The target was a RelE-family toxin from a bacterial toxin-antitoxin system. Its site was a largely helical surface bordered by a strand, with a hydrophobic centre and a polar, mostly acidic rim.

Target sequence: MVNDKWKIEFYKTANDKSSVDEFVDKLDVKVQNKIVEVLGLLTEFGIKLGMPHSKKVTGTPLWELRILGSDNIRIFYITQTGKTFIILHAFQKKKQKTDKKEIKIALDRLLDLKSRNQN

Starting 67-residue minibinder: EESEAEKIVKAAIASGASVEEVFALYKEFLKKMDPDSDEYRKLFRAAFHYRKENGLPSLSEFFKAMQ

In silico complex, binder last:
């Protein structure tokens, strides 16, 4: 088998703070395990990872990773050069709310990342 | 129940392997497994549990260590 694993990196603020880490650390351990499992699949399958786990966010560069199970956890990420995914935002989707706020958070983080790390 | 890989990792821990050495073992076993297998998923989850117990407090640091 060809060793073509993708890398995962996490968005951090200029102060080296990871909101995704903080969000995940507050979750139940069973939910954390599910997140880790799906992120592991993302590293192994790369852009070939599809439904039910991953879907493009229409009209944006974002992809949405879905953590199947009880808590409706969603993760927005992008692809980057060098077989790398950047994890931008993780949140719990509420049934009666649109994703517009969460999408805006992820897009703002992408813009921040681009403004600091064009290379 | 418990895979041969998990038994070997536990034996290494009992023998005093460092955190770095334990992650290296996990990585070597996972490289040999089908990523779609239950065996792979169980071992990856075991590595995450080990991380939580042994002082890597964050998801991002776990992935950095495993990559």

All structures and binding outcomes described here were computed, and none came from an assay. In the starting design, binder helix 3 ran along the target helix spanning Q32 to E44, while helix 4 covered target F10, V24, V36 and L39. Every mutation was made in the binder, on the running best.

## Variant 1: V19F/Y40F

Introducing V19F/Y40F lowered the predicted affinity. Binder Y40 had hydrogen-bonded to target E44, which phenylalanine cannot do, while V19 in helix 2 had no stable target contact. The variant could not be placed reliably, and either mutation may have been responsible.

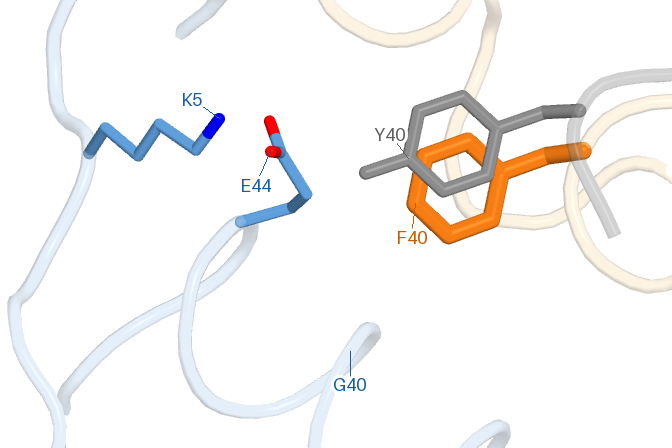
Y40F near target K5, G40 and E44, with the old side chain gray, the new one orange and target residues blue. Here and below, any dashes link polar atoms that lie close in one sampled model; the text counts only contacts that most of the models share.

## Variant 2: F62W/F63S

With F62W/F63S, the design ranked far below the running best in predicted binding. In helix 4, F62 had touched target V36, and F63 had covered target F10, V36, L39 and T43. No dependable complex emerged, plausibly because serine was too small for this patch, although the bulkier W62 may have contributed.

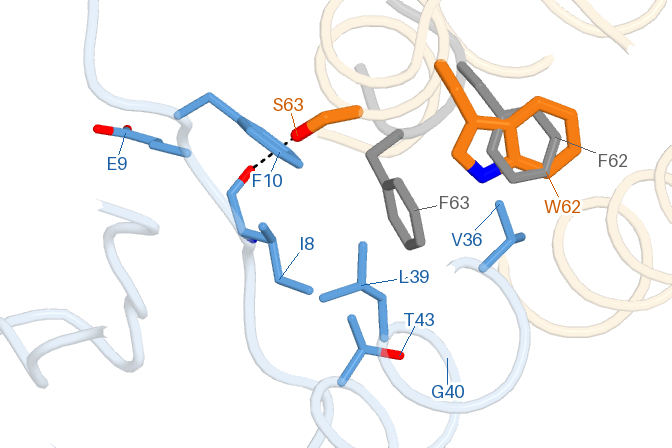
F62W/F63S beside target F10, V36, L39 and T43.

## Variant 3: R41K/Q67S

R41K/Q67S probably left the modelled binding about as tight as before. K41 only grazed target E37, where arginine had formed a salt bridge, and S67 lost the terminal contacts with target K7 and the I8 backbone. Neither anchor appeared essential.

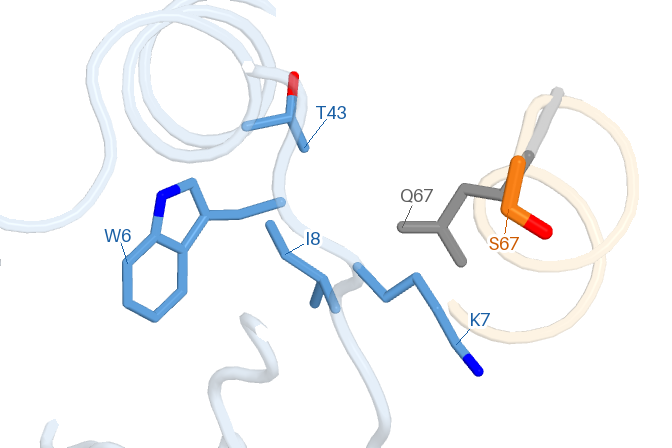
Q67S near target W6, K7 and I8.

## Variant 4: F63A

When F63A was made, predicted binding went down sharply. Alanine removed the ring that had rested against target F10, V36, L39 and T43, and no reliable binding mode remained. This single mutation suggested that the starting design depended heavily on filling that hydrophobic patch.

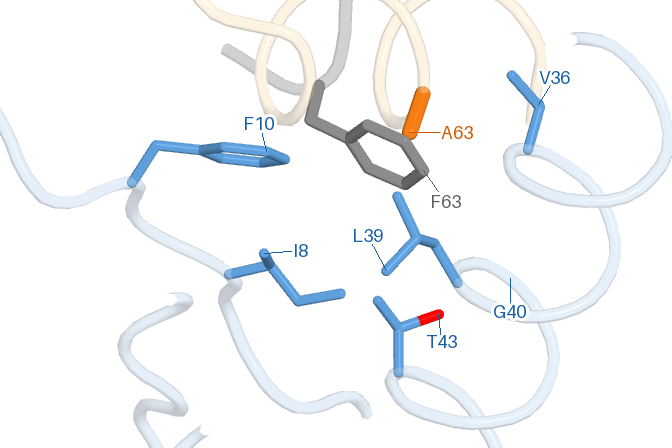
F63A facing target F10, V36, L39 and T43.

## Variant 5: F48Y

F48Y was predicted to leave binding essentially unchanged. The tyrosine in helix 3 kept the contacts with target Q32 and V36 and added a hydrogen bond to Q32. Binder K52 gained a salt bridge to target D25, while binder F62 lost target V36. The added polar bonds brought no net benefit, perhaps because they competed with water.

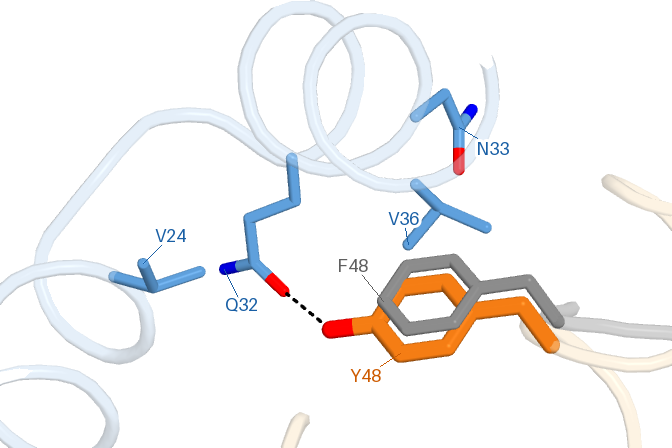
F48Y beside target Q32, N33 and V36.

## Variant 6: P35A/R41N/F48I

Introducing P35A/R41N/F48I kept the predicted affinity about the same. The binder shifted: loop residue 35 moved from target E44 and F45 to K5, residue 41 from target E37 to E44, and residue 48 from target Q32 toward E37, retaining V36. Binder Y40 lost target E44, but a salt bridge from binder R45 to that glutamate may have compensated.

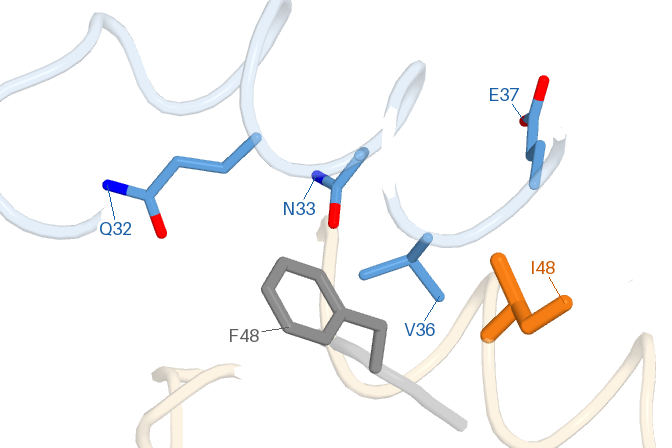
F48I near target Q32, V36 and E37.

## Variant 7: F48N/F63D

With F48N/F63D, the design fell far below the running best in computed binding. Both rings that had contacted target V36 became small polar groups, and the complex could not be modelled with confidence. Burying aspartate against target F10 and L39 would probably be costly, though its effect was not isolated.

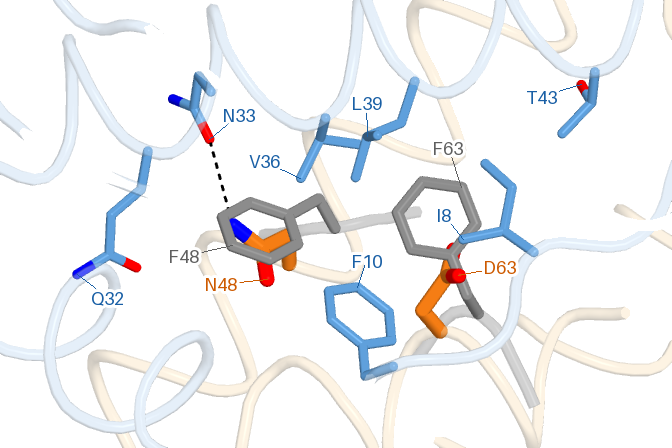
F48N/F63D with target F10, Q32, V36 and L39.

## Variant 8: L59W/S60F

L59W/S60F probably left the modelled binding much weaker. At the start of helix 4, L59 had nestled against target F10, V24 and L39, while the backbones of both residues and the S60 hydroxyl hydrogen-bonded to target D21. The large rings may have crowded this arrangement, but no trustworthy placement was available to confirm it.

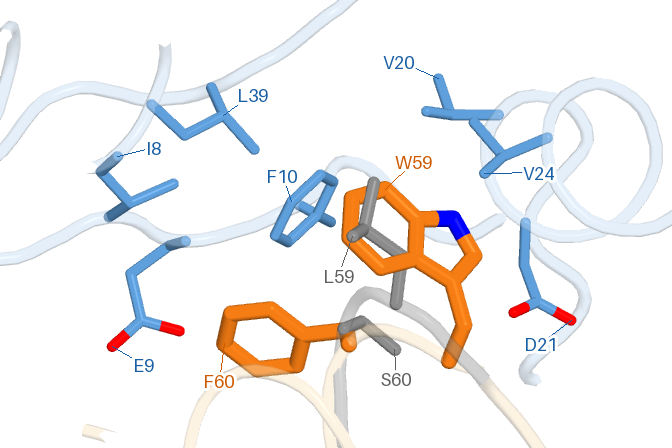
L59W/S60F around target F10, D21, V24 and L39.

## Variant 9: F48W/S58K

When F48W/S58K was made, predicted binding went up, and this variant became the running best. W48 presented a broader ring to the same target residues, Q32 and V36. In the loop before helix 4, K58 traded serine's hydrogen bond to target D21 for a salt bridge with target D25 while still touching D21, placing a positive charge on the acidic rim.

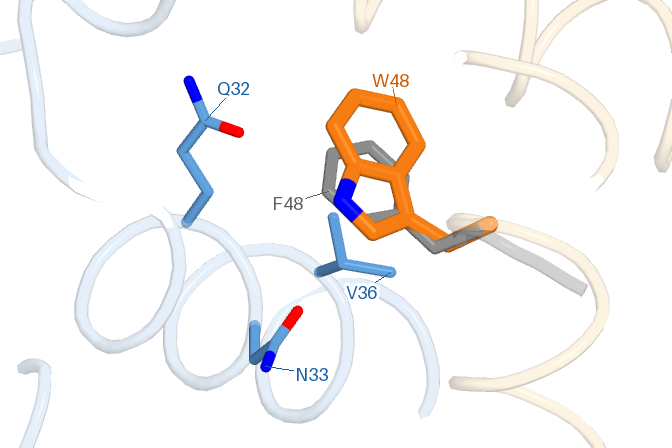
F48W against target Q32, N33 and V36.

## Variant 10: F63Y

F63Y was predicted to weaken binding. Tyrosine contacted target I8, F10 and L39 and hydrogen-bonded to the backbone of target V36 and G40, but gave up packing against V36, G40 and T43. Binder F44 and H49 also lost contacts, suggesting that accommodating the hydroxyl disturbed the surrounding fit.

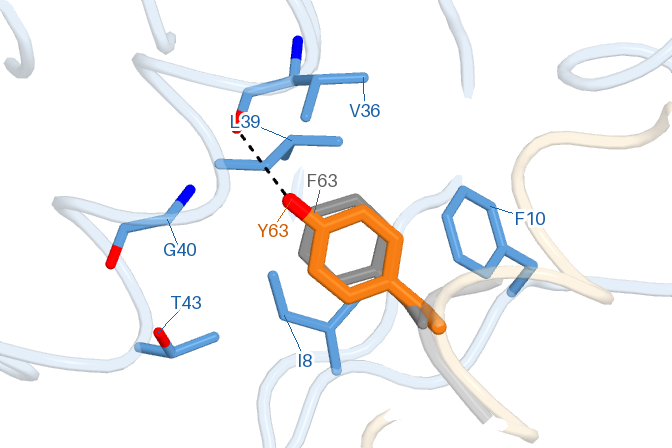
F63Y among target I8, F10, V36, L39 and G40.

## Variant 11: W48F

Introducing W48F lowered the predicted affinity. The restored phenylalanine touched target V36 but no longer Q32. Because binder K58 remained, this reversion showed that tryptophan itself contributed, probably by covering more of the target helix.

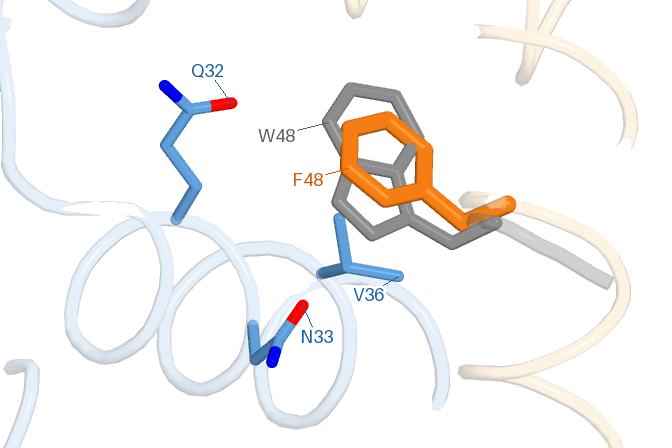
W48F beside target Q32, N33 and V36.

## Variant 12: Y40W/R45M

With Y40W/R45M, the design ranked above the running best in predicted binding and replaced it. W40 gave up the hydrogen bond to target E44 and lay across target G40 and E44. M45 exchanged the salt bridge to target E37 for packing along target N33, V36 and E37. Binder W48 also switched from touching target Q32 to hydrogen-bonding with N33. Greater nonpolar coverage may explain the gain, but neither mutation was tested alone.

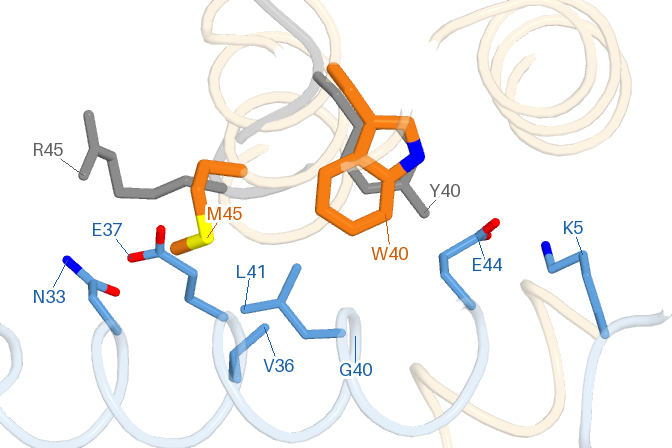
Y40W/R45M along target N33, V36, E37, G40 and E44.

## Variant 13: R41K/F44L/M45V

R41K/F44L/M45V probably tightened the modelled binding, and all three mutations were carried forward. K41 stayed on target E37, L44 kept target V36 but lost G40, and V45 kept target N33 and E37 but lost V36. Binder F63 moved from target F10 to V36, and binder H49 replaced W48 in bonding to target N33. Smaller side chains may have let helix 3 settle more comfortably.

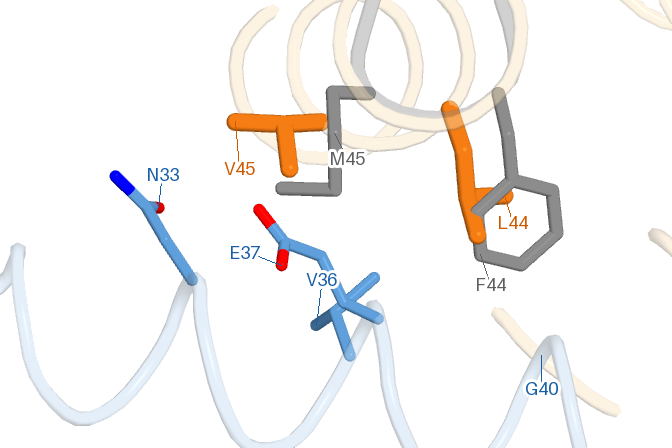
F44L/M45V facing target N33, V36, E37 and G40.

## Variant 14: K41R/H49L

When K41R/H49L was made, predicted binding stayed about level. Arginine met target E37 as lysine had. L49 lost histidine's hydrogen bond to target N33 and only brushed target V29 and N33, so that bond appeared dispensable.

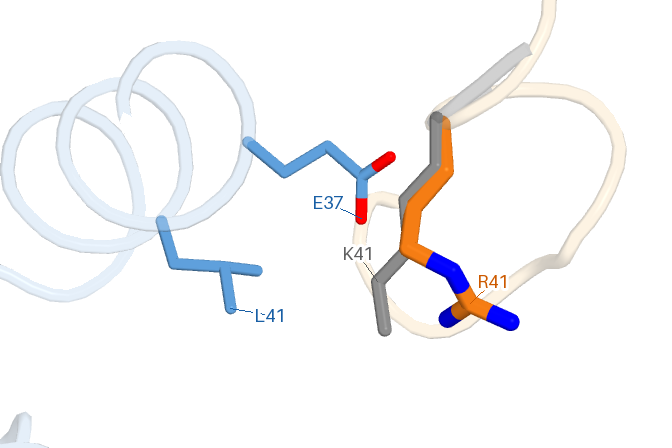
K41R near target E37 and L41.

## Variant 15: K41Y/K58G

K41Y/K58G was predicted to make little difference to binding. Y41 still leaned on target E37, whereas G58 lost the salt bridge to target D25. New bonds from binder E61 to target K12 and from binder W48 to target Q32 may have offset the loss.

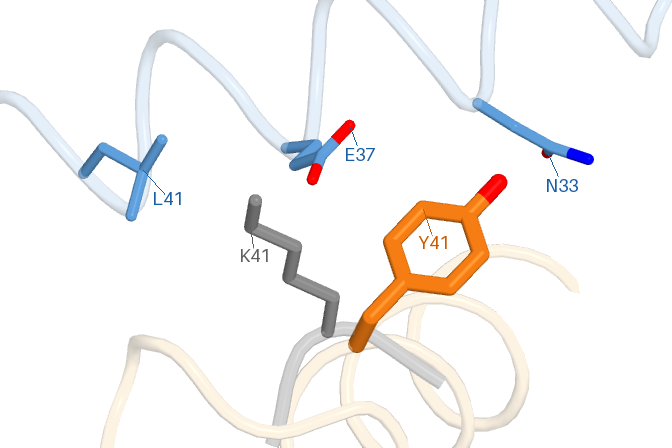
K41Y near target N33, E37 and L41.

## Variant 16: R51S

Introducing R51S raised the predicted affinity, giving a new running best. Neither side chain at this helix 3 position made a lasting target contact. Elsewhere, binder D36, F62 and F63 gained target L41, V36 and F10, respectively, while F63 lost target G40 and T43. The effect was presumably indirect, and the contacts did not clearly explain it.

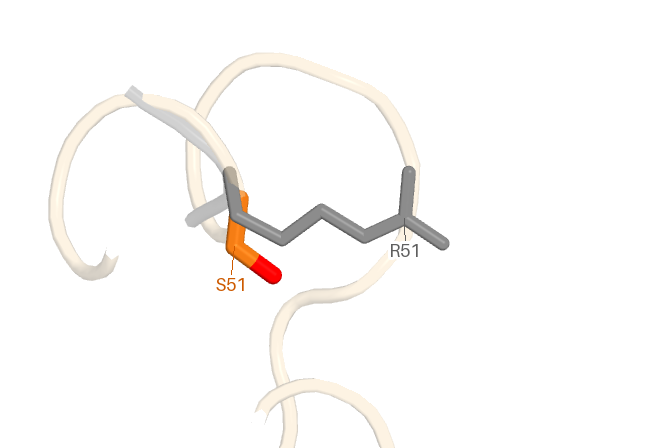
R51S, with no target residue close enough to be drawn.

## Variant 17: K31L/K41R

With K31L/K41R, the design ranked alongside the running best in predicted binding. In helix 2, L31 just reached target K5, where lysine had made no persistent contact. R41 kept target E37, again suggesting little preference between the two basic residues.

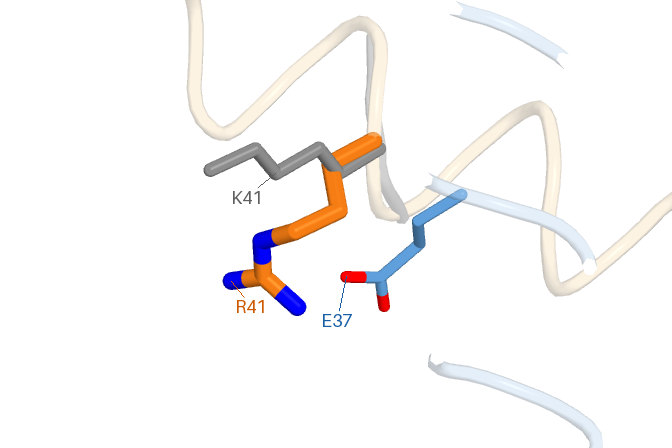
K41R beside target E37.

## Variant 18: V45T/K52Y/F63Q

V45T/K52Y/F63Q probably left the modelled binding about as tight. T45 kept target N33 but lost E37, and Y52 lost the hydrogen bond to target Q32. Q63 lay against target I8 and F10, leaving V36 and L39. The contacts did not explain this tolerance. Glutamine may have been long enough to cover part of the patch, or the remodelled helix 3 may have reduced dependence on binder F63.

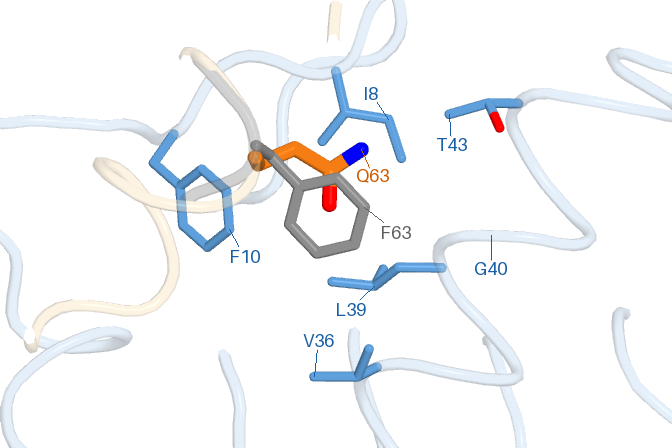
F63Q among target I8, F10, V36 and L39.

## Variant 19: D36W

When D36W was made, predicted binding stayed put. The loop tryptophan kept aspartate's contact with target L41 and extended to target F45 and H53. Extra coverage at this edge of the site brought no evident benefit.

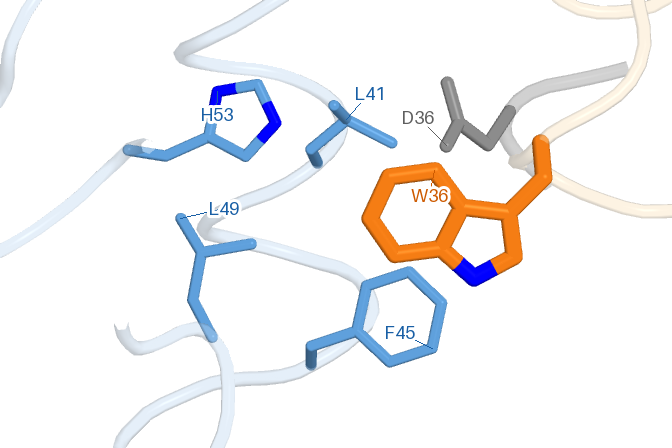
D36W near target L41, F45 and H53.

## The final design and the target's preferences

The best design overall was variant 16, which carried Y40W/R41K/F44L/R45V/F48W/R51S/S58K and was predicted to bind far better than the starting design.

Final sequence: EESEAEKIVKAAIASGASVEEVFALYKEFLKKMDPDSDEWKKLLVAAWHYSKENGLPKLSEFFKAMQ

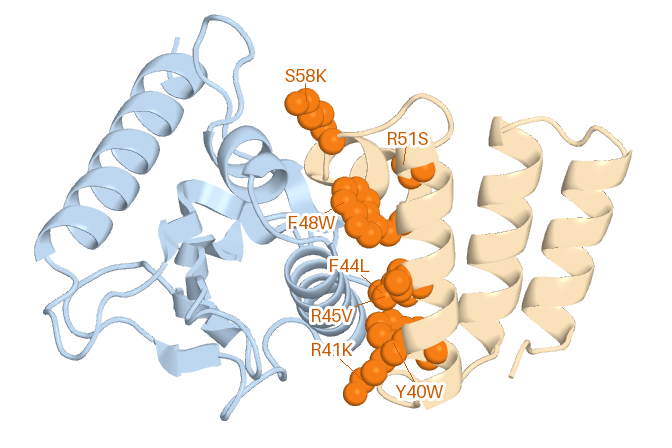
The final complex, with the target pale blue, the binder pale orange and side chains that differ from the start as orange spheres.

The predictions favored a hydrophobic anchor on helix 4, with binder L59 and F63 covering target F10, V24, V36 and L39, and a small S60 hydrogen-bonding to target D21. On helix 3, they favored tryptophan over phenylalanine at position 48, against target Q32 and V36. Binder W40 over target G40, L41 and E44, and the compact, nonpolar L44 and V45, were supported only in combinations. Serine was preferred to arginine at binder position 51, without direct contact.

The rim was more permissive. Binder position 41 accepted varied side chains, K58 suited target D25 but appeared replaceable, and extra hydrogen bonds or peripheral contacts did not reliably improve predicted binding. The changes to avoid were paired bulky rings at binder positions 59 and 60, and alanine or tyrosine at position 63. Serine and aspartate there also fared badly in double mutants, while glutamine was tolerated in one later combination, leaving phenylalanine the best-supported choice.